# Designing a minibinder for ribosomal protein uL23

The target is large ribosomal subunit protein uL23: MIREERLLKVILAPHISEKSTVNAEKHNTVVFRVAIDATKAEIKAAVAKLFEVEVESVRTLVSKGKTKRTGGRVGRRSDWKKAYVTLAAGADIDFVGGAE

The starting design is a helical minibinder of 93 residues: SEEEIIRYYERELEEAERNFKTEKRLFENDEEFKRHSGPGGNGLFLLRYRIRRAERRRRRLARASSSPEARRIVREYEEIIEKYERLLEEAEQ

Predicted complex (target, then binder):
Amino acid sequence: MIREERLLKVILAPHISEKSTVNAEKHNTVVFRVAIDATKAEIKAAVAKLFEVEVESVRTLVSKGKTKRTGGRVGRRSDWKKAYVTLAAGADIDFVGGAE
Amino acid sequence: SEEEIIRYYERELEEAERNFKTEKRLFENDEEFKRHSGPGGNGLFLLRYRIRRAERRRRRLARASSSPEARRIVREYEEIIEKYERLLEEAEQ
Repeated sequence: MIREERLLKVILAPHISEKSTVNAEKHNTVVFRVAIDATKAEIKAAVAKLFEVEVESVRTLVSKGKTKRTGGRVGRRSDWKKAYVTLAAGADIDFVGGAE
Repeated sequence: SEEEIIRYYERELEEAERNFKTEKRLFENDEEFKRHSGPGGNGLFLLRYRIRRAERRRRRLARASSSPEARRIVREYEEIIEKYERLLEEAEQ
């Protein structure tokens, strides 16, 4: 069982853009920056718990954090992890306080 | 029934209060959580989300019942909303 305090630290920031808005309409997918050591299970649990939504699937991608990496072989690369979280049909998370 | 509606919102309120205690403790005591609570951080949009949900639930209960029990729960929703608003204000500074 994943601790509640861990779940609050898994999701670091939402990613909101014009492109992510179009993808949300097509695939009901929200993008988050997450802890580098977060697992798909932790991300799924965190989103479901924090936003009270049902999560269908999670995909993750590790991205480079820095351009200075001559030799770049040390695991410190300042990498960060992006999570693509697909919500169940009809589920939604409103990050912007727009009127509905 | 009216009683079932009131019980539902009371349970939701209790969950909101538990969430607030945990989130406030982390904001005050956890340096990693505090770093993520600045503009664009998880804590700020989560706090706004919590406030919006609580306001919606308060209004729905108030429309569903005017009983003394429902009014007490509505007032408790108002209190938890104020607590979250103060926490959000602190987080924004």

The site on the target combines nonpolar residues, including L8, L12, P14, L50, F51, I93 and F95, with the charged E4, E5, K9, K49 and E52. The binder faces it mainly with its first and third helices.

All structures and effects here are computed rather than measured, each effect coming from a comparison of predicted interfaces. Every mutant is built on and judged against the reference, meaning the best design so far. Substitutions are always in the binder.

1. What do T22A and E23F do in the first helix? The calculation favors them, and the mutant becomes the reference. Threonine 22 rested against target L8, which alanine only grazes, while phenylalanine takes over the glutamate's contact with that leucine. An aromatic ring plausibly suits a nonpolar neighbor better than a carboxylate does, though neither substitution is tested alone.

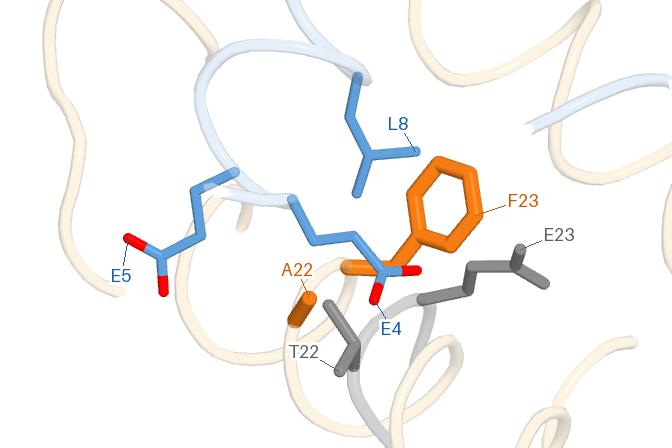
T22A and E23F, with old side chains in gray, new ones in orange, and target E4, E5 and L8 in blue. The close-ups each come from a single predicted structure, whose polar contacts are dashed; some don't hold up in repeat predictions, and the text doesn't count them.

2. How does L26I in the first helix fare alongside E32R in the second? The pair is strongly disfavored and is dropped. L26 lay against target E5, L8 and K9, and E32 just reached target K9. The mutant cannot be placed reliably, so a poorly fitting branched side chain or repulsion between arginine and lysine remains conjecture.

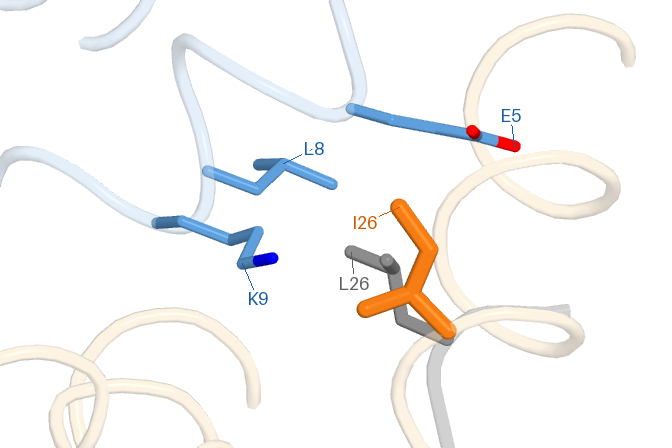
L26I, overlaid on the reference pose, beside target E5, L8 and K9.

3. What follows from R25N in the first helix and D30Q in the next loop? The calculation heavily disfavors this mutant, so the reference stands. R25 and D30 formed salt bridges with target E5 and K9, respectively. Neutral amides cannot supply those charge pairs, which may be why no dependable binding arrangement emerges.

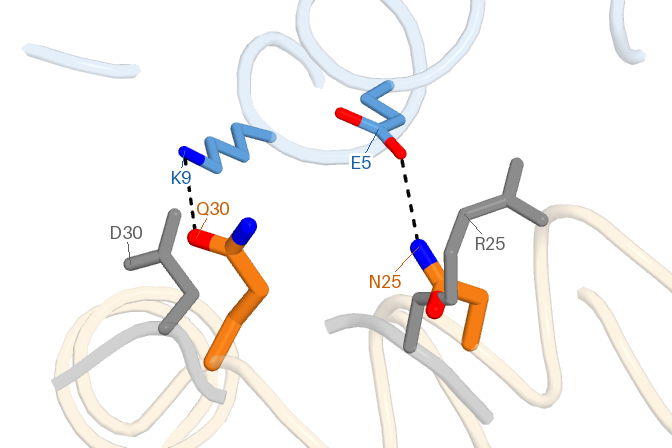
R25N and D30Q with target E5 and K9.

4. What about N19I in the first helix with Y49F in the third? Together they are favored, and both carry forward. Position 19 trades a hydrogen bond to target E4 for nonpolar contact with target L50. Without its hydroxyl, the ring at 49 stays on target F51 and also meets target I93. Better coverage of hydrophobic surface is a likely reason, perhaps helped by a new salt bridge from binder R18 to target E4.

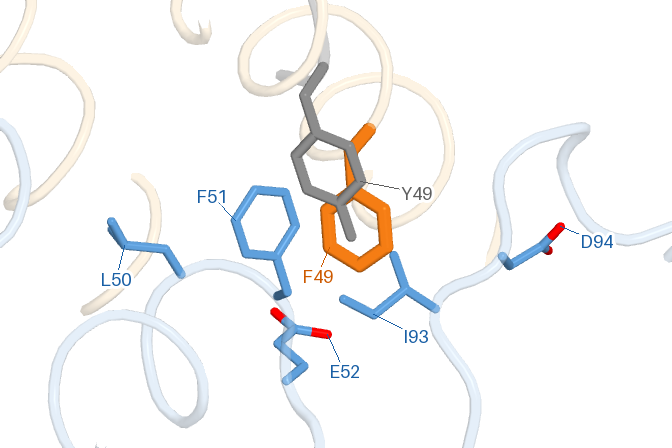
Y49F among target L50, F51, E52, I93 and D94.

5. What happens when R18E and R53L replace arginines in the first and third helices? The mutant is disfavored and set aside. Position 18 goes from pairing with target E4 to confronting it with a like charge, and leucine 53 touches target E52 without the former salt bridge. The binder probably matches these acidic residues less well.

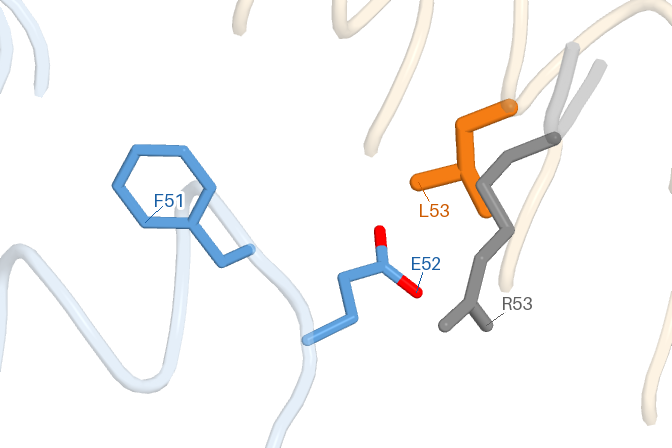
R53L next to target F51 and E52.

6. How do the third-helix neighbors F49M and R50M compare? The calculation is indifferent, and the reference is retained. Methionine 49 keeps target F51 and exchanges target I93 for F95. Methionine 50 leans on target L50, where arginine bonded to the backbone while pairing with target E52. New packing may offset the lost polar contacts.

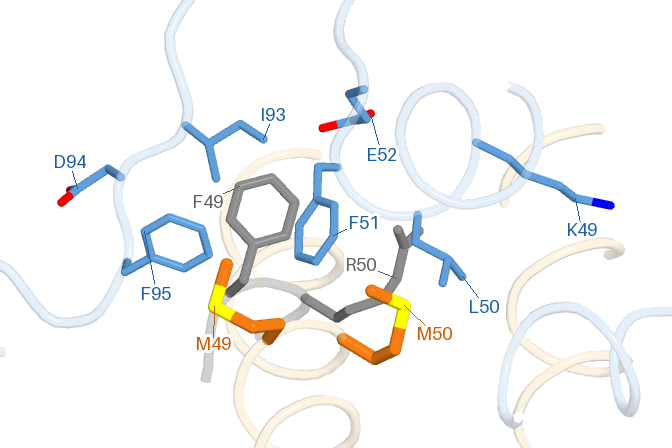
F49M and R50M with target L50, F51, E52, I93 and F95.

7. What is the effect of N42D and R56K, also in the third helix? Essentially none, and neither is kept. Position 42 leaves target I11 and L12 for contact with target A13 and a salt bridge to target R33, apparently an even trade. Position 56, which only brushed target G98, has no lasting partner.

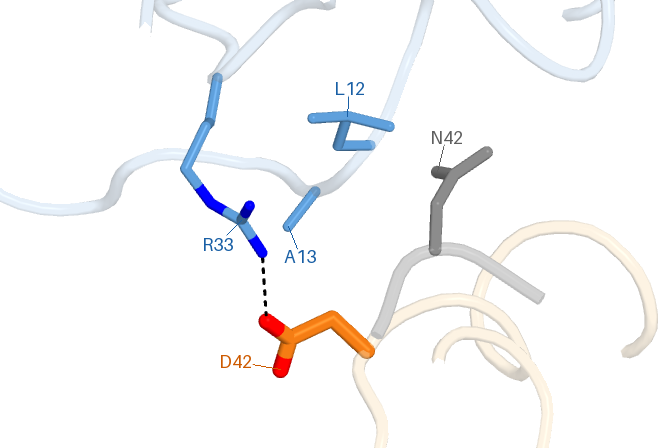
N42D near target L12, A13 and R33, with the old binder overlaid on the new pose.

8. What if R18E and R53L return, joined by E12R in the first helix and R57N in the third? This combination is favored and becomes the reference. Arginine 12 lies against target E52, removing a close pairing of negative charges. Asparagine 57 replaces a salt bridge to that glutamate with a hydrogen bond, leucine 53 covers target F51 and E52, and glutamate 18 hardly meets target E4. Comparison with mutant 5 credits the added pair, possibly through relief of the repulsion.

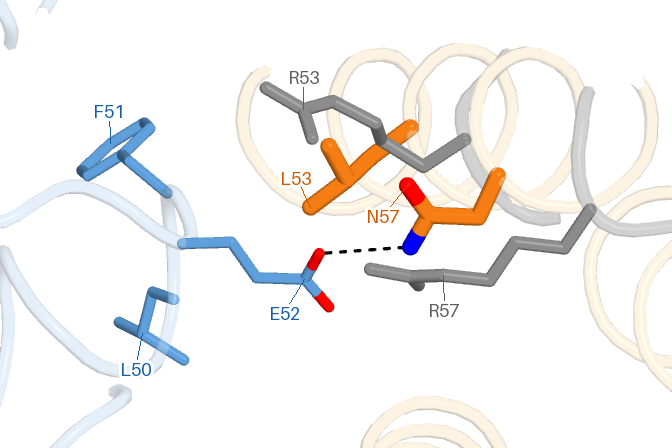
R53L and R57N beside target L50, F51 and E52.

9. Where do E15N in the first helix and P68E in the fourth lead? They come out level with the reference, which stays. Asparagine 15 removes a negative charge near target E52 and hydrogen bonds to target K49 and E52, while position 68 has no persistent contact before or after. The contacts do not explain the lack of gain.

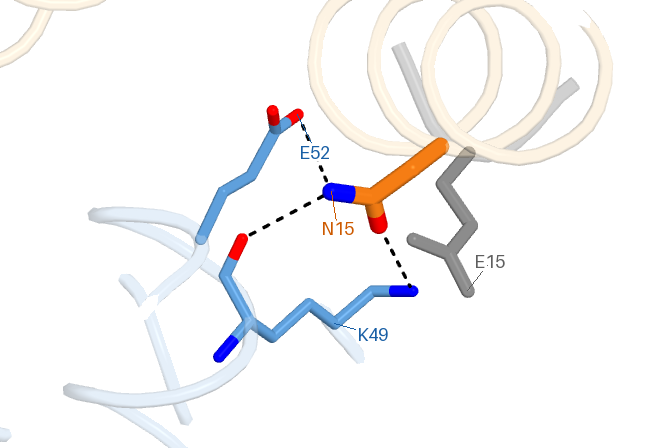
E15N with target K49 and E52.

10. How does the design respond to D30E in the loop and N42Y in the third helix? The calculation disfavors the pair, and it is discarded. Glutamate 30 preserves the salt bridge to target K9. Tyrosine 42 spreads from target L12 onto I11, A13 and P14, but binder F45 loses target P14 and F51. The larger ring may be displacing a useful neighbor.

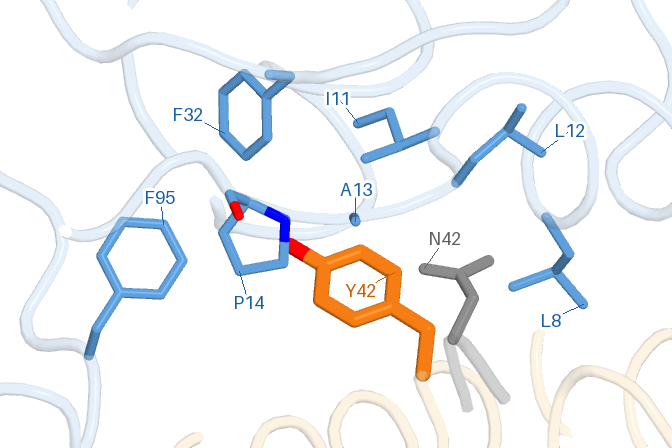
N42Y against target I11, L12, A13 and P14.

11. What comes of R12T and I19W in the first helix, plus F45P and L53K in the third? The set is disfavored by a wide margin and is not kept. Tryptophan 19 adds target E4, L7 and L8, and lysine 53 pairs with target E52, which threonine 12 abandons. Positions 45 and 53 both lose target F51. That loss, and proline's tendency to break helices, could outweigh the gains.

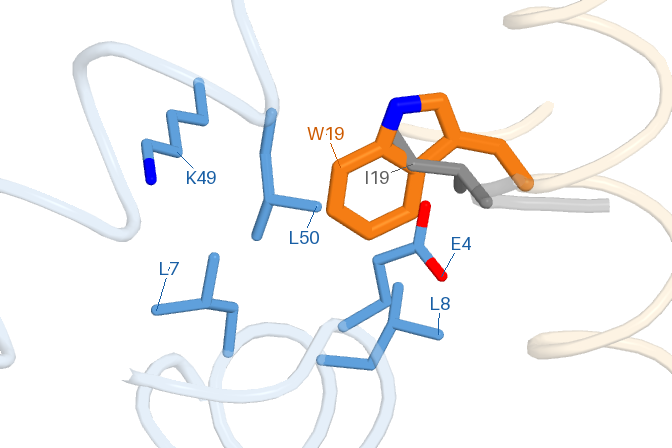
I19W among target E4, L7, L8, K49 and L50.

12. What if I19N, F49Y and L53R restore starting residues while A22E alters the first helix? The result is sharply disfavored, leaving the reference in place. The replaced residues touched target E4, E5, L50, F51, E52 and I93, and the mutant has no trustworthy pose. Lost nonpolar packing and an acid placed beside target E4 and E5 are both possible causes.

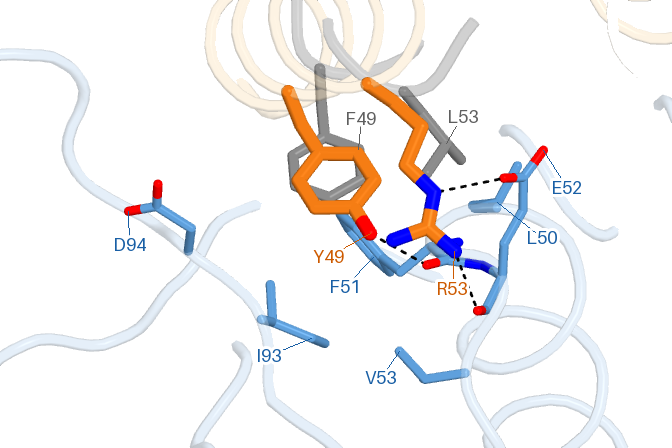
F49Y and L53R with target L50, F51, E52 and I93.

13. How do I19L, E31P, L53T and N57R, spread over three helices, perform? They are strongly disfavored, and none carries forward. Leucine 19 keeps target L50 and adds L8, and arginine 57 regains its salt bridge to target E52. Threonine 53, however, lets go of target F51 and E52. Proline 31 makes no stable contact but might disturb the second helix.

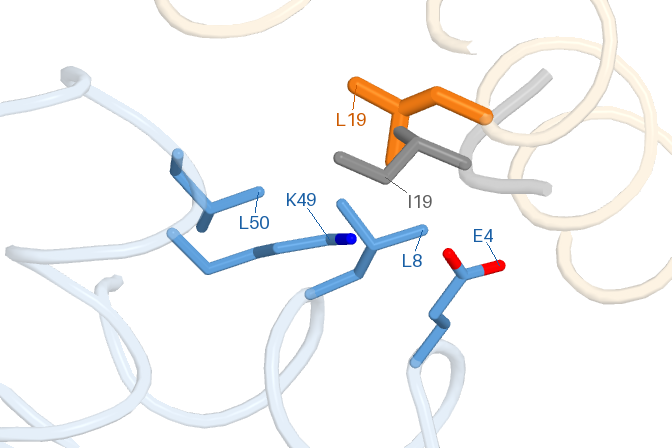
I19L near target E4, L8, K49 and L50.

14. What do the nonpolar exchanges A22L and L53V bring? The calculation disfavors them severely, and the reference holds. Leucine 22 adds target L8 to alanine's contacts with target E4 and E5, while the shorter valine 53 retains target E52 but loses F51. Binder L26 also parts from target K9, so crowding along the first helix may compound the lost packing.

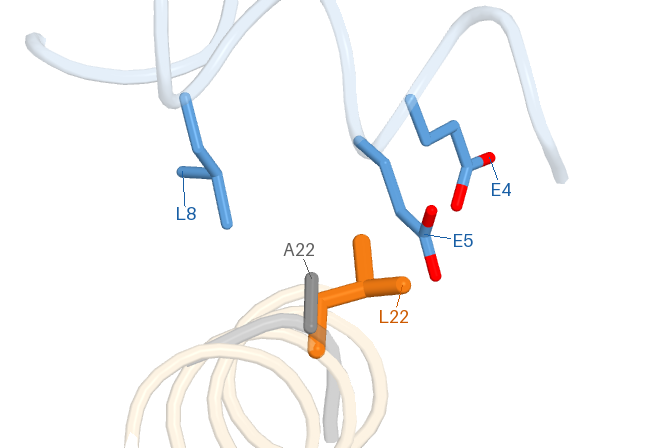
A22L beside target E4, E5 and L8.

15. What about R12K and E18M in the first helix? The calculation shows no real preference, so neither is adopted. Lysine lies against target E52 as arginine did, and methionine makes fuller contact with target E4 than glutamate. Either positive side chain seems acceptable at 12.

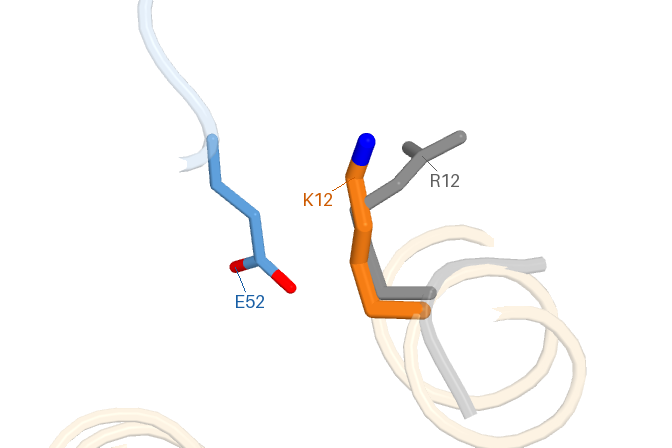
R12K next to target E52.

16. How do A22K and F23M in the first helix combine with F49V and L53N in the third? The mutant is disfavored and left behind. Lysine 22 gains a salt bridge to target E4, methionine 23 keeps target L8, and asparagine 53 bonds to the backbone of target L50. Yet valine 49 no longer reaches target I93, and binder L46 loses target F51. The polar gains may not repay this thinner packing.

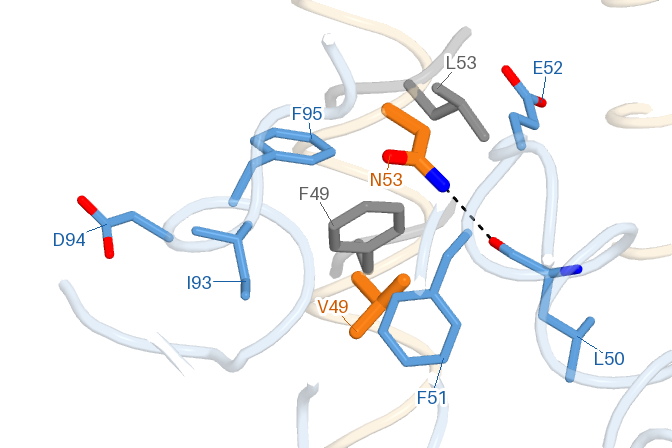
L53N and F49V among target L50, F51, E52, I93 and F95.

17. What results from R12N and R25K in the first helix with L46Q and F49M in the third? The calculation disfavors them, and the reference is unchanged. Position 12 still touches target E52 but without a charge, and lysine 25 preserves the salt bridge to target E5. Glutamine 46 moves from target F51 to L8, and methionine 49 loses target I93. Since F49M was tolerated in mutant 6, the changes at 12 and 46 are plausible, unproven causes.

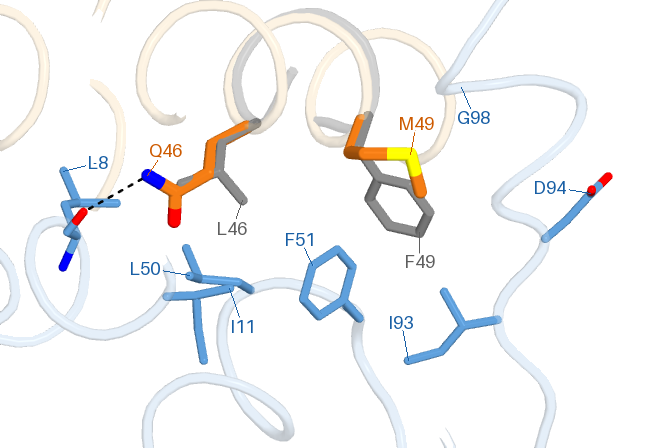
F49M and L46Q with target L8, I11, L50, F51 and I93.

The best design is mutant 8, which carries E12R, R18E, N19I, T22A, E23F, Y49F, R53L and R57N. It is strongly favored over the start, and its interface is predicted with confidence.

Its sequence is: SEEEIIRYYERRLEEAEEIFKAFKRLFENDEEFKRHSGPGGNGLFLLRFRIRLAERNRRRLARASSSPEARRIVREYEEIIEKYERLLEEAEQ

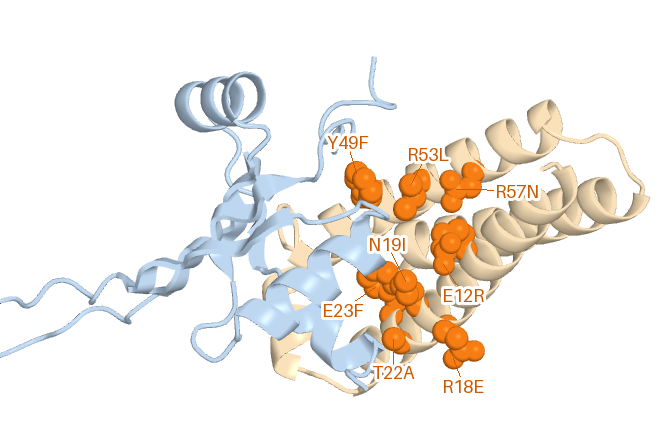
The final complex, with the target in pale blue, the binder in pale orange, and side chains that differ from the start as orange spheres.

The predictions favor a binder that covers the target's nonpolar surface: F45, L46, F49 and L53 around target F51, I19 on target L50, and F23, L26 and F33 on target L8. Around these, they favor complementary polar groups, with binder R25 at target E5, D30 at target K9, and basic or amide side chains at 12, 50, 56 and 57 near target E52. Position 22 fares best in designs that keep it small.

Because substitutions came in groups, the cautions are inferences. The predictions argue against prolines in the helices, neutralizing 25 and 30 together, a bulky ring at 42, and beta-branched residues at 26 or 53. They also suggest that extra contacts elsewhere seldom make up for uncovering target F51.